Scientist: An arginine in a loop near the end of the target, a Bacillota tail fiber protein, sits between aspartates of the starting antibody Fv.

The target sequence is: MQNVGEIKLFAYDDVPCGYLECRGQKLEIVKYPKLYMMIGSKYGDCDERHFYLPNLSAEVPTGMRYCIAYMGEVPRINDEGEEK

The starting Fv is: VH: DVQLQESGPSLVKPSQTLSLTCSVTGDSITNDEWSWIRKFPGNRLEYMGYVSSKGRTLYNPSLKSRISITRDTSKNQYYLDLNSVTTEDTATYYCANLNRDYWGQGTLVTVSA VL: DIVLTQSPATLSVTPGNSVSLSCRASQSVDENLHWYQQKSHESPRLLIKFASERVSGIPSRFSGSGSGTDFTLSINSVETEDFGMYFCQQGYLFPYTFGGGTKLEIK

Backbone model:
Amino acid sequence: MQNVGEIKLFAYDDVPCGYLECRGQKLEIVKYPKLYMMIGSKYGDCDERHFYLPNLSAEVPTGMRYCIAYMGEVPRINDEGEEK
Amino acid sequence: DVQLQESGPSLVKPSQTLSLTCSVTGDSITNDEWSWIRKFPGNRLEYMGYVSSKGRTLYNPSLKSRISITRDTSKNQYYLDLNSVTTEDTATYYCANLNRDYWGQGTLVTVSA
Amino acid sequence: DIVLTQSPATLSVTPGNSVSLSCRASQSVDENLHWYQQKSHESPRLLIKFASERVSGIPSRFSGSGSGTDFTLSINSVETEDFGMYFCQQGYLFPYTFGGGTKLEIK
Repeated sequence: MQNVGEIKLFAYDDVPCGYLECRGQKLEIVKYPKLYMMIGSKYGDCDERHFYLPNLSAEVPTGMRYCIAYMGEVPRINDEGEEK
Repeated sequence: DVQLQESGPSLVKPSQTLSLTCSVTGDSITNDEWSWIRKFPGNRLEYMGYVSSKGRTLYNPSLKSRISITRDTSKNQYYLDLNSVTTEDTATYYCANLNRDYWGQGTLVTVSA
Repeated sequence: DIVLTQSPATLSVTPGNSVSLSCRASQSVDENLHWYQQKSHESPRLLIKFASERVSGIPSRFSGSGSGTDFTLSINSVETEDFGMYFCQQGYLFPYTFGGGTKLEIK
């Protein structure tokens, strides 16, 4: 099971189950509550019911797509590994 | 090793605010989403809402503006406030983290005149 | 809200026999359906996540299947420790919702 909020690059035409293509689309919080928990309003302010995905479409190799996982395990952040 | 423990009054009068505390040991409440869930007489479970690792909240619309979930990270506690209660709010209240399958043992709150 | 309908409400079984518990959703929840066990005076315990993924430490006699709207929890060779309540829970659309439960009791 993938981790919610992981972004992967896919070479095939279909978006895998549990993923959304990163095209900057507006999503409803109630439909993607765990993804909202992970990324919040980081990719643009919206209203109290929506949030945005990142838009990575300009940075993708031809025939490929960046996709973000909206279903799966919620990752734990290891703060100890980020000390300077 | 993670333990969740509910605390608060077991009896609340109608129209008052029901206030509960969840004390968490063995894990930090800044690391995940933390929820309140209640079980009514007759075994009906209701997900009430959560507070996330970054302090975001999301509430069940059935509770509208009656619900507030807050936290105190220095005490490693999070809280439920449910205002304007009626006898229909009588239930066993659980604090929980569904991502890790952590649950408190539950506390029965009776709303009665 | 997505309504989860569990059947049967009560299931009486002799230890050693196998059973299937049903959960039906009012709209598709894909695989975002989870199964909990709750014994008397205990908190719920997650058995199966995402329709079919058994949680670490859960006996292999428990298995889940289904997708979309129809889901099944199967218990092969029920043991006396398995009696209690079973709930399905969807995590597809907020608010998350639970089924009404199936009581598994000794015949």

How does the rest fit together?

Colleague: All structures here are computed, and every change in binding is a model's prediction rather than a measurement. Numbering is sequential along each chain; antibody residues carry VH or VL, and the others are the target's. That arginine, Arg76, forms salt bridges with VH Asp27 and VH Asp32. Both antibody chains also meet a helical stretch from Ile29 to Met37 and the loop from Met71 to Val74.

Scientist: What happens with VL Lys49Arg and VL Tyr92Met?

Colleague: That variant is a far better predicted binder and becomes the baseline, the design to beat. VL Arg49, in the framework, keeps the lysine's salt bridge with Glu73. In CDR-L3, VL Met92 grazes Val30 and Lys31 as the tyrosine did, and now Pro33 too. Arginine may pair more favorably with the carboxylate, but these small differences don't explain so large a gain, and neither swap can be credited alone.

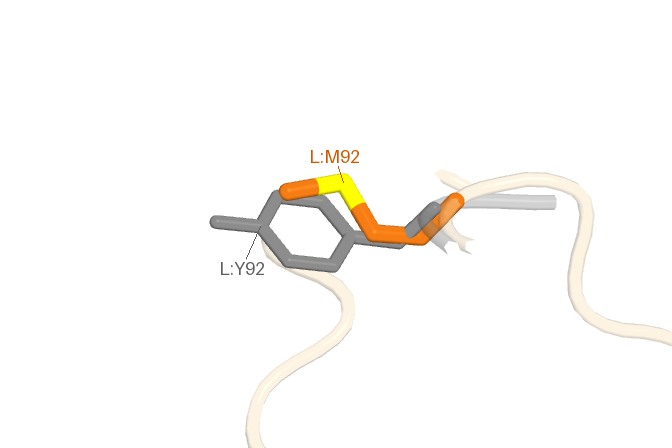
VL Tyr92Met, with old side chains gray, new ones orange and target residues blue, though none is close enough to be drawn here. Only one of the repeated predictions is pictured each time, with dashes for its possible hydrogen bonds; only those that persist from model to model count as bonds in the text.

Scientist: And VH Asn31Ser with VH Ser53Ala?

Colleague: This is a better predicted binder, so both swaps stay. In CDR-H1, VH Asn31 only brushed the stretch from Arg76 to Asp79, whereas serine hydrogen-bonds to the backbone of Ile77. In CDR-H2, VH Ala53 turns a faint touch on Ile77 into packing. VH Arg100 stops packing on Arg76. A closer hold on Ile77, polar at its backbone and nonpolar at its side chain, plausibly helps.

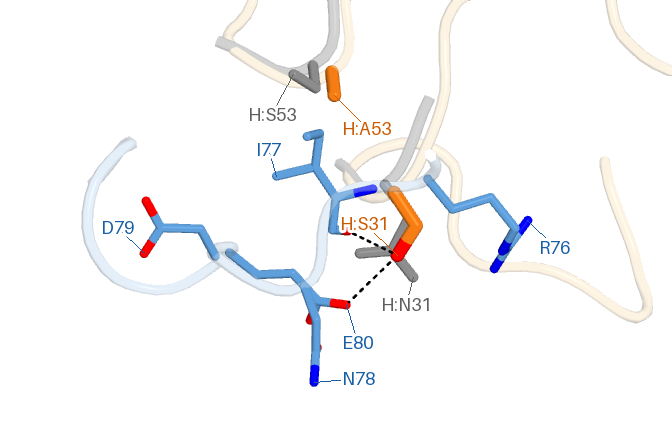
VH Asn31Ser and VH Ser53Ala beside target residues Arg76 to Glu80.

Scientist: What about VL Glu31Asn alone?

Colleague: Predicted binding is about the same, and the baseline stands. The CDR-L1 glutamate has no steady contact, and asparagine only skims Met71, so this position seems peripheral.

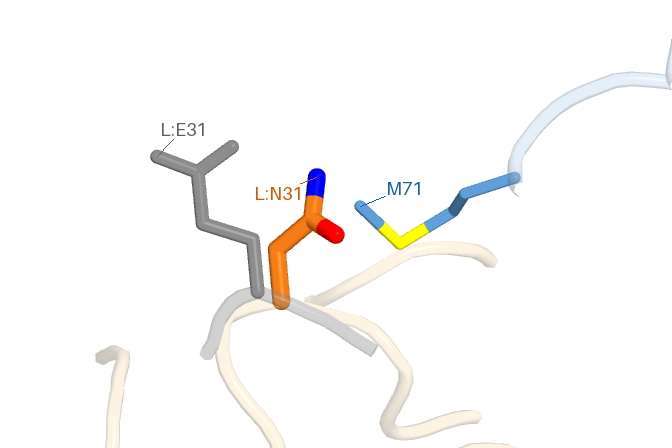
VL Glu31Asn near the target's Met71.

Scientist: How do VH Ser31Trp, VH Glu33Val and VH Tyr50Ile fare together?

Colleague: They make a far poorer predicted binder and are dropped. Tryptophan lies against Arg76, Ile77 and Asn78 but gives up the hydrogen bonds to Ile77. VH Val33 only grazes Val74, where glutamate also brushed Met37. VH Ile50 still packs on Met37 but has no hydroxyl for the Pro33 backbone. VH Ala53 also leaves Ile77. New contacts, including a salt bridge from VH Arg71 to Asp79, apparently don't compensate.

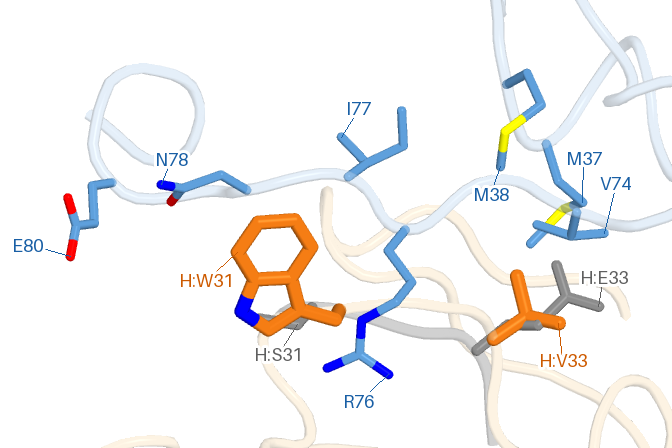
VH Ser31Trp and VH Glu33Val with target residues including Met37, Val74, Arg76 and Ile77.

Scientist: What does VL Leu93Phe do?

Colleague: It yields a better predicted binder and the new baseline. Leucine in CDR-L3 packed on Val30 and Lys31; phenylalanine packs on Lys31 alone, perhaps because a flat ring suits the lysine's hydrocarbon stem. Elsewhere, VH Leu58 gains Tyr36 and Met37, while VH Tyr50 loses its bond to Pro33 and VL Phe50 leaves Met71. The swap earns the credit, though it may act by shifting the wider fit.

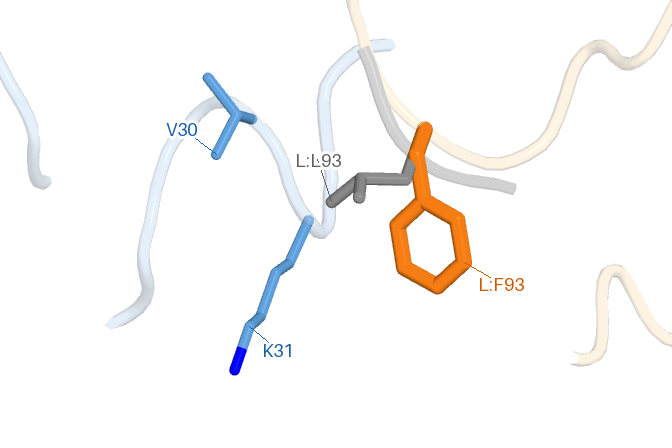
VL Leu93Phe beside the target's Val30 and Lys31.

Scientist: Suppose VH Glu33His comes with VL Glu31Asn.

Colleague: The result is a better predicted binder, and both carry forward. VH His33 packs on Met37, which the glutamate by now only brushed, and VL Asn31 grazes Met1. VH Arg100 adds a hydrogen bond to the Pro75 backbone, although the VH Asp32 salt bridge goes, as does packing on Met37 by VH Ser52 and VH Arg56. The VL swap made no clear difference earlier, so histidine is the likelier cause: a ring should suit methionine better than a carboxylate does.

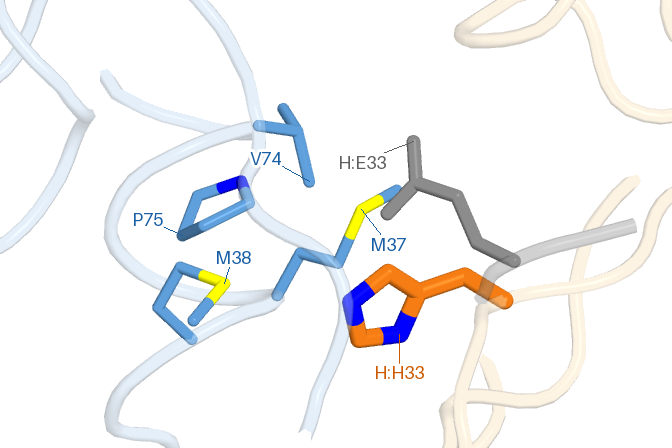
VH Glu33His with the target's Met37, Met38, Val74 and Pro75.

Scientist: And VH Arg100Phe plus VL Met92Trp?

Colleague: That is a far poorer predicted binder, so neither stays. In the baseline, VH Arg100 of CDR-H3 hydrogen-bonds to the backbone of Val74 and Pro75, and VL Met92 lightly touches Lys31, Pro33 and Met71. The variant has no reliable placement on the target, so its contacts are unknown. Phenylalanine's side chain cannot form those bonds, and tryptophan may be too bulky.

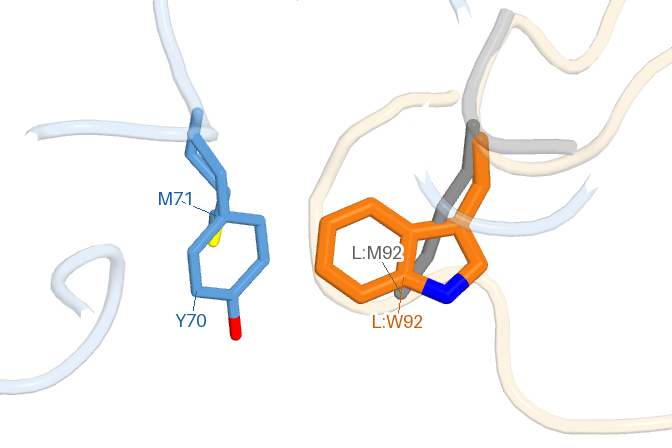
VL Met92Trp near the target's Tyr70 and Met71.

Scientist: What comes of VL Gly91Arg with VL Phe93Gln?

Colleague: A far poorer predicted binder, which leaves the baseline as it is. VL Gly91 sat just within reach of Lys34, and VL Phe93 packed on Lys31. The model finds no convincing arrangement for this variant. Arginine might crowd and repel Lys34, while glutamine removes the ring, but either explanation is conjecture.

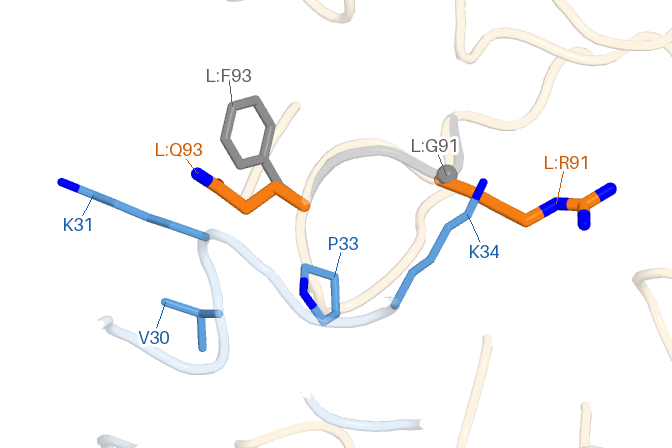
VL Gly91Arg and VL Phe93Gln, laid onto the earlier design's pose, with the target's Val30, Lys31, Pro33 and Lys34.

Scientist: How about VH His33Ser, VL Phe93Leu and VL Tyr96Phe?

Colleague: The combination is a poorer predicted binder and is set aside. Serine still meets Met37 and leucine still meets Lys31, while VL Phe96 adds Lys34 to the tyrosine's packing on Pro33. VH Tyr50 regains its bond to Pro33, and VH Leu58 loses Tyr36. These contacts hardly explain the decline, but the variant removes the rings at VH 33 and VL 93 that accompanied earlier gains.

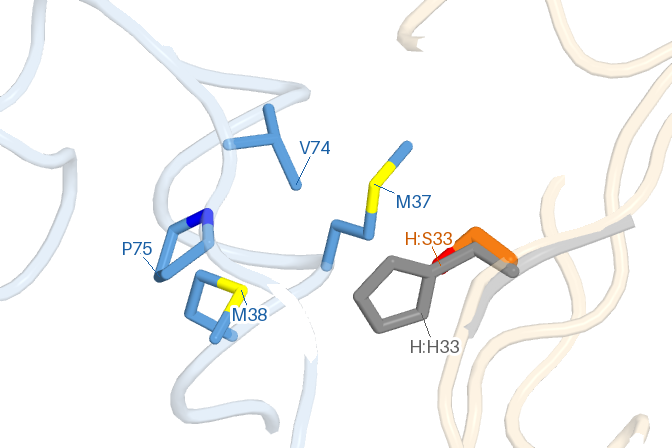
VH His33Ser with the target's Met37, Met38, Val74 and Pro75.

Scientist: And VH His33Thr alongside VH Ala53Val?

Colleague: This too is a poorer predicted binder, and the baseline holds. The new side chains keep the old partners, Met37 and Ile77 respectively. However, VH Ser31 loses a hydrogen bond to Ile77, VH Arg56 loses one to Tyr36, and VH Leu58 comes off Tyr36. The branched side chains may nudge their neighbors out of position.

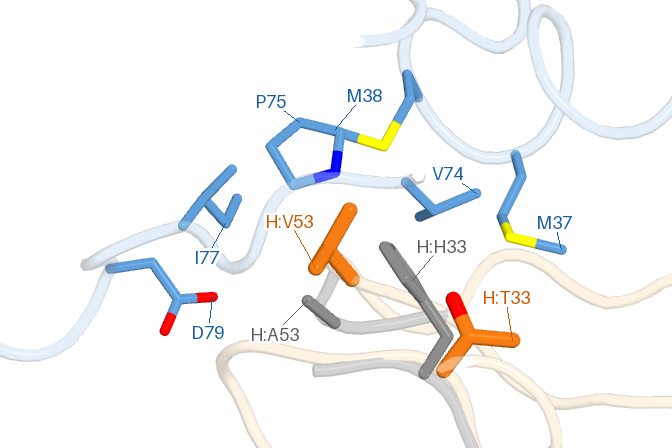
VH His33Thr and VH Ala53Val with target residues including Met37, Val74 and Ile77.

Scientist: What about VH Ser31Asn, VH Arg56Tyr and VL Tyr96Phe?

Colleague: Together they give a better predicted binder, which becomes the baseline. VH Asn31 keeps serine's backbone-to-backbone bond with Ile77, packs on Arg76 and Ile77, and bonds to the Asp79 backbone. In CDR-H2, VH Tyr56 gives up arginine's bonds to the backbone of Tyr36 and Met37, but extends its packing from Tyr36 and Gly40 to Ser41. VL Phe96 covers Lys34 as well as Pro33. VH Tyr50 now bonds to the backbone of Pro33 and Met37, and VH Ser52 returns to Met37, though VH Leu58 leaves Tyr36. Broader coverage of the helix may help, but no swap is isolated, and asparagine's return suggests that serine was never essential.

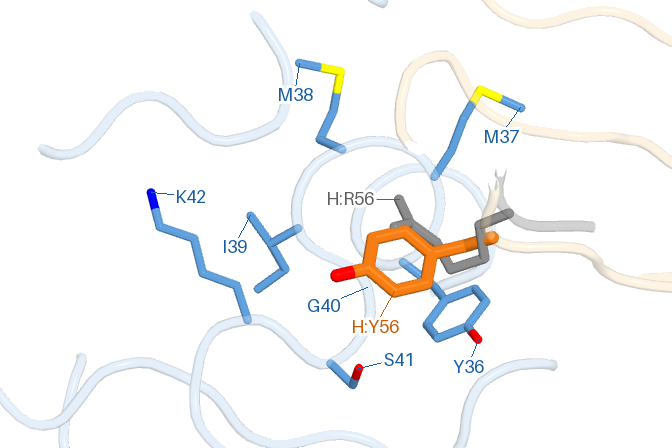
VH Arg56Tyr beside target residues Tyr36 to Lys42.

Scientist: How do VH Ala53Glu and VH Tyr56Leu compare?

Colleague: That variant is a poorer predicted binder and isn't kept. Glutamate still packs on Ile77, but sets a charge against a nonpolar side chain. Leucine retains Tyr36 without reaching Gly40 or Ser41. VH His33 gains a bond to the Met37 backbone, yet VH Tyr50 loses its hydrogen bonds and VH Ser52 its packing. CDR-H2 seems to sit less snugly.

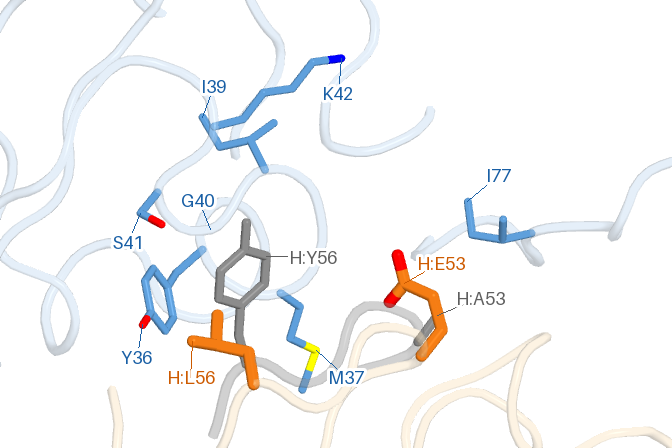
VH Ala53Glu and VH Tyr56Leu with target residues including Tyr36, Gly40, Ser41 and Ile77.

Scientist: What does VH Arg100Ala do by itself?

Colleague: It makes a poorer predicted binder, so arginine stays. Arginine bonded to the backbone of Val74 and Pro75 and packed on Arg76, while alanine has no lasting contact. VH Asp32 recovers its salt bridge with Arg76, but other contacts slip. A long hydrogen-bond donor appears valuable here, even beside another positive charge.

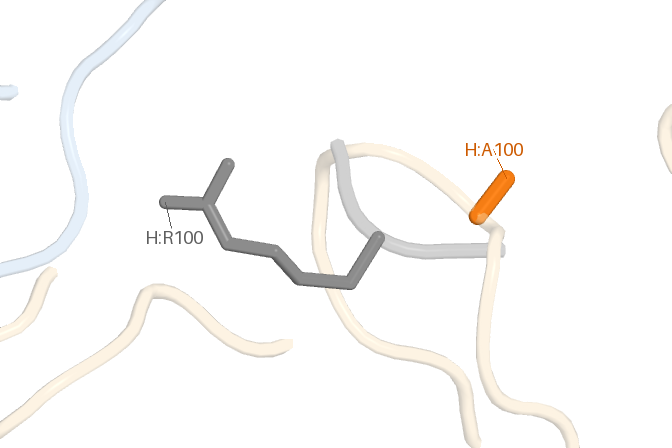
VH Arg100Ala, with the old binder laid onto the new pose and no target residue close enough to be drawn.

Scientist: And VH Asn31Trp, VH Ala53Phe and VH Arg100Leu?

Colleague: They produce a far poorer predicted binder and are discarded. Tryptophan keeps the backbone bond to Ile77 and packs on Asn78, but loses the Asp79 bond and the packing on Arg76 and Ile77. Phenylalanine reaches Met38 as well as Ile77. Leucine, like alanine, holds no steady contact. Losing arginine probably explains part of the drop, and the bulky rings may add to it.

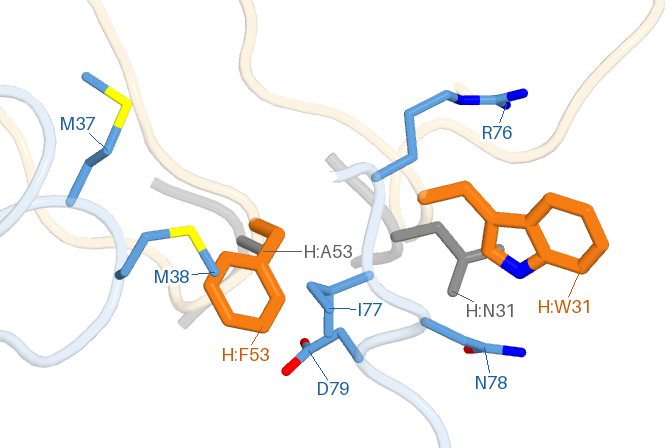
VH Asn31Trp and VH Ala53Phe with the target's Met37, Met38 and Arg76 to Asp79.

Scientist: What follows from VH Tyr56Arg with VL Phe94Arg?

Colleague: A far poorer predicted binder, with no change of baseline. Tyrosine covered Tyr36, Gly40 and Ser41, while VL Phe94 packed on Val30 and Pro33 and made a backbone bond to Val30. The variant's position on the target is too uncertain to read. Earlier baselines tolerated VH Arg56, so suspicion falls on VL Arg94, a charge facing a nonpolar patch.

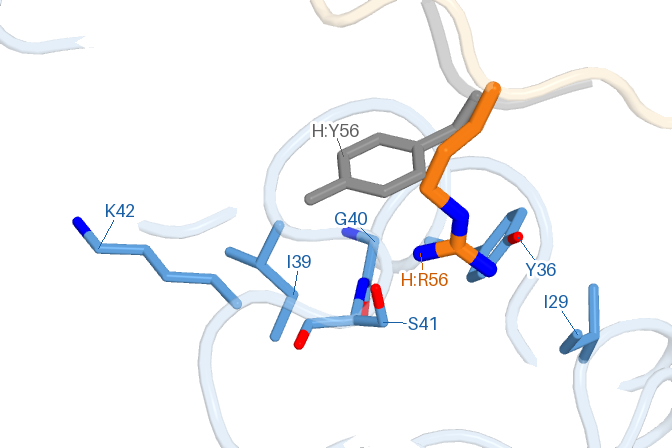
VH Tyr56Arg, laid onto the earlier design's pose, with target residues including Tyr36, Gly40 and Ser41.

Scientist: And VH Asn31Asp with VL Asp30Glu?

Colleague: As a predicted binder it is about level with the baseline, which stays. VH Asp31 trades asparagine's contacts with Arg76, Ile77 and Asp79 for packing on Asn78. VL Glu30 rests on Met71 as aspartate did. The contacts don't explain why this costs so little, but those hydrogen bonds may be dispensable.

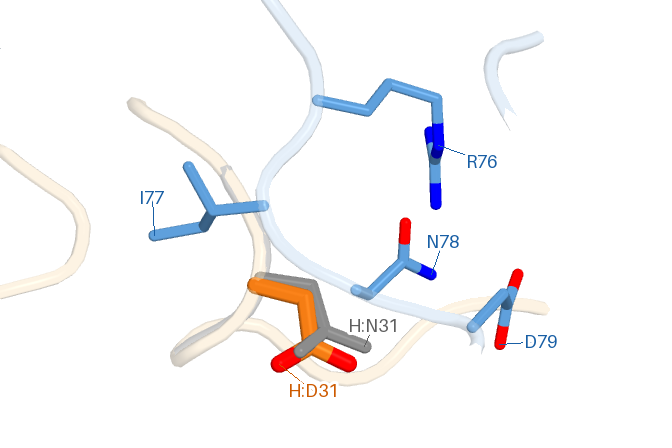
VH Asn31Asp beside target residues Arg76 to Asp79.

Scientist: Which design comes out best overall?

Colleague: The current baseline, a far better predicted binder than the start, with a confidently modelled interface. It carries VH Glu33His, VH Ser53Ala and VH Arg56Tyr, plus VL Glu31Asn, VL Lys49Arg, VL Tyr92Met, VL Leu93Phe and VL Tyr96Phe.

Its sequence is: VH: DVQLQESGPSLVKPSQTLSLTCSVTGDSITNDHWSWIRKFPGNRLEYMGYVSAKGYTLYNPSLKSRISITRDTSKNQYYLDLNSVTTEDTATYYCANLNRDYWGQGTLVTVSA VL: DIVLTQSPATLSVTPGNSVSLSCRASQSVDNNLHWYQQKSHESPRLLIRFASERVSGIPSRFSGSGSGTDFTLSINSVETEDFGMYFCQQGMFFPFTFGGGTKLEIK

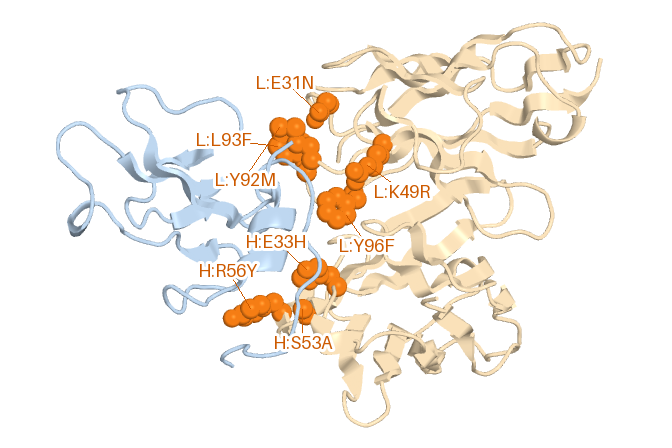
The whole final complex, with the target pale blue, the binder pale orange and side chains that differ from the start as orange spheres.

Scientist: So what does this target want from a binder?

Colleague: Along the helix, the predictions favor rings: VL Phe93 on Lys31, VL Phe94 on Val30 and Pro33, VL Phe96 on Pro33 and Lys34, VH His33 and VH Tyr50 on Met37, and VH Tyr56 on Tyr36. At the loop, they favor VH Arg100 bonding to the backbone of Val74 and Pro75, a small polar residue at VH 31, and alanine at VH 53 against Ile77. VL Arg49 and VH Asp27 supply opposite charges for Glu73 and Arg76.

They disfavor removing VH Arg100 and, less certainly because those swaps come in groups, tryptophan at VH 31 or VL 92, larger residues at VH 53, small ones at VH 33, and arginine at VL 91 or VL 94.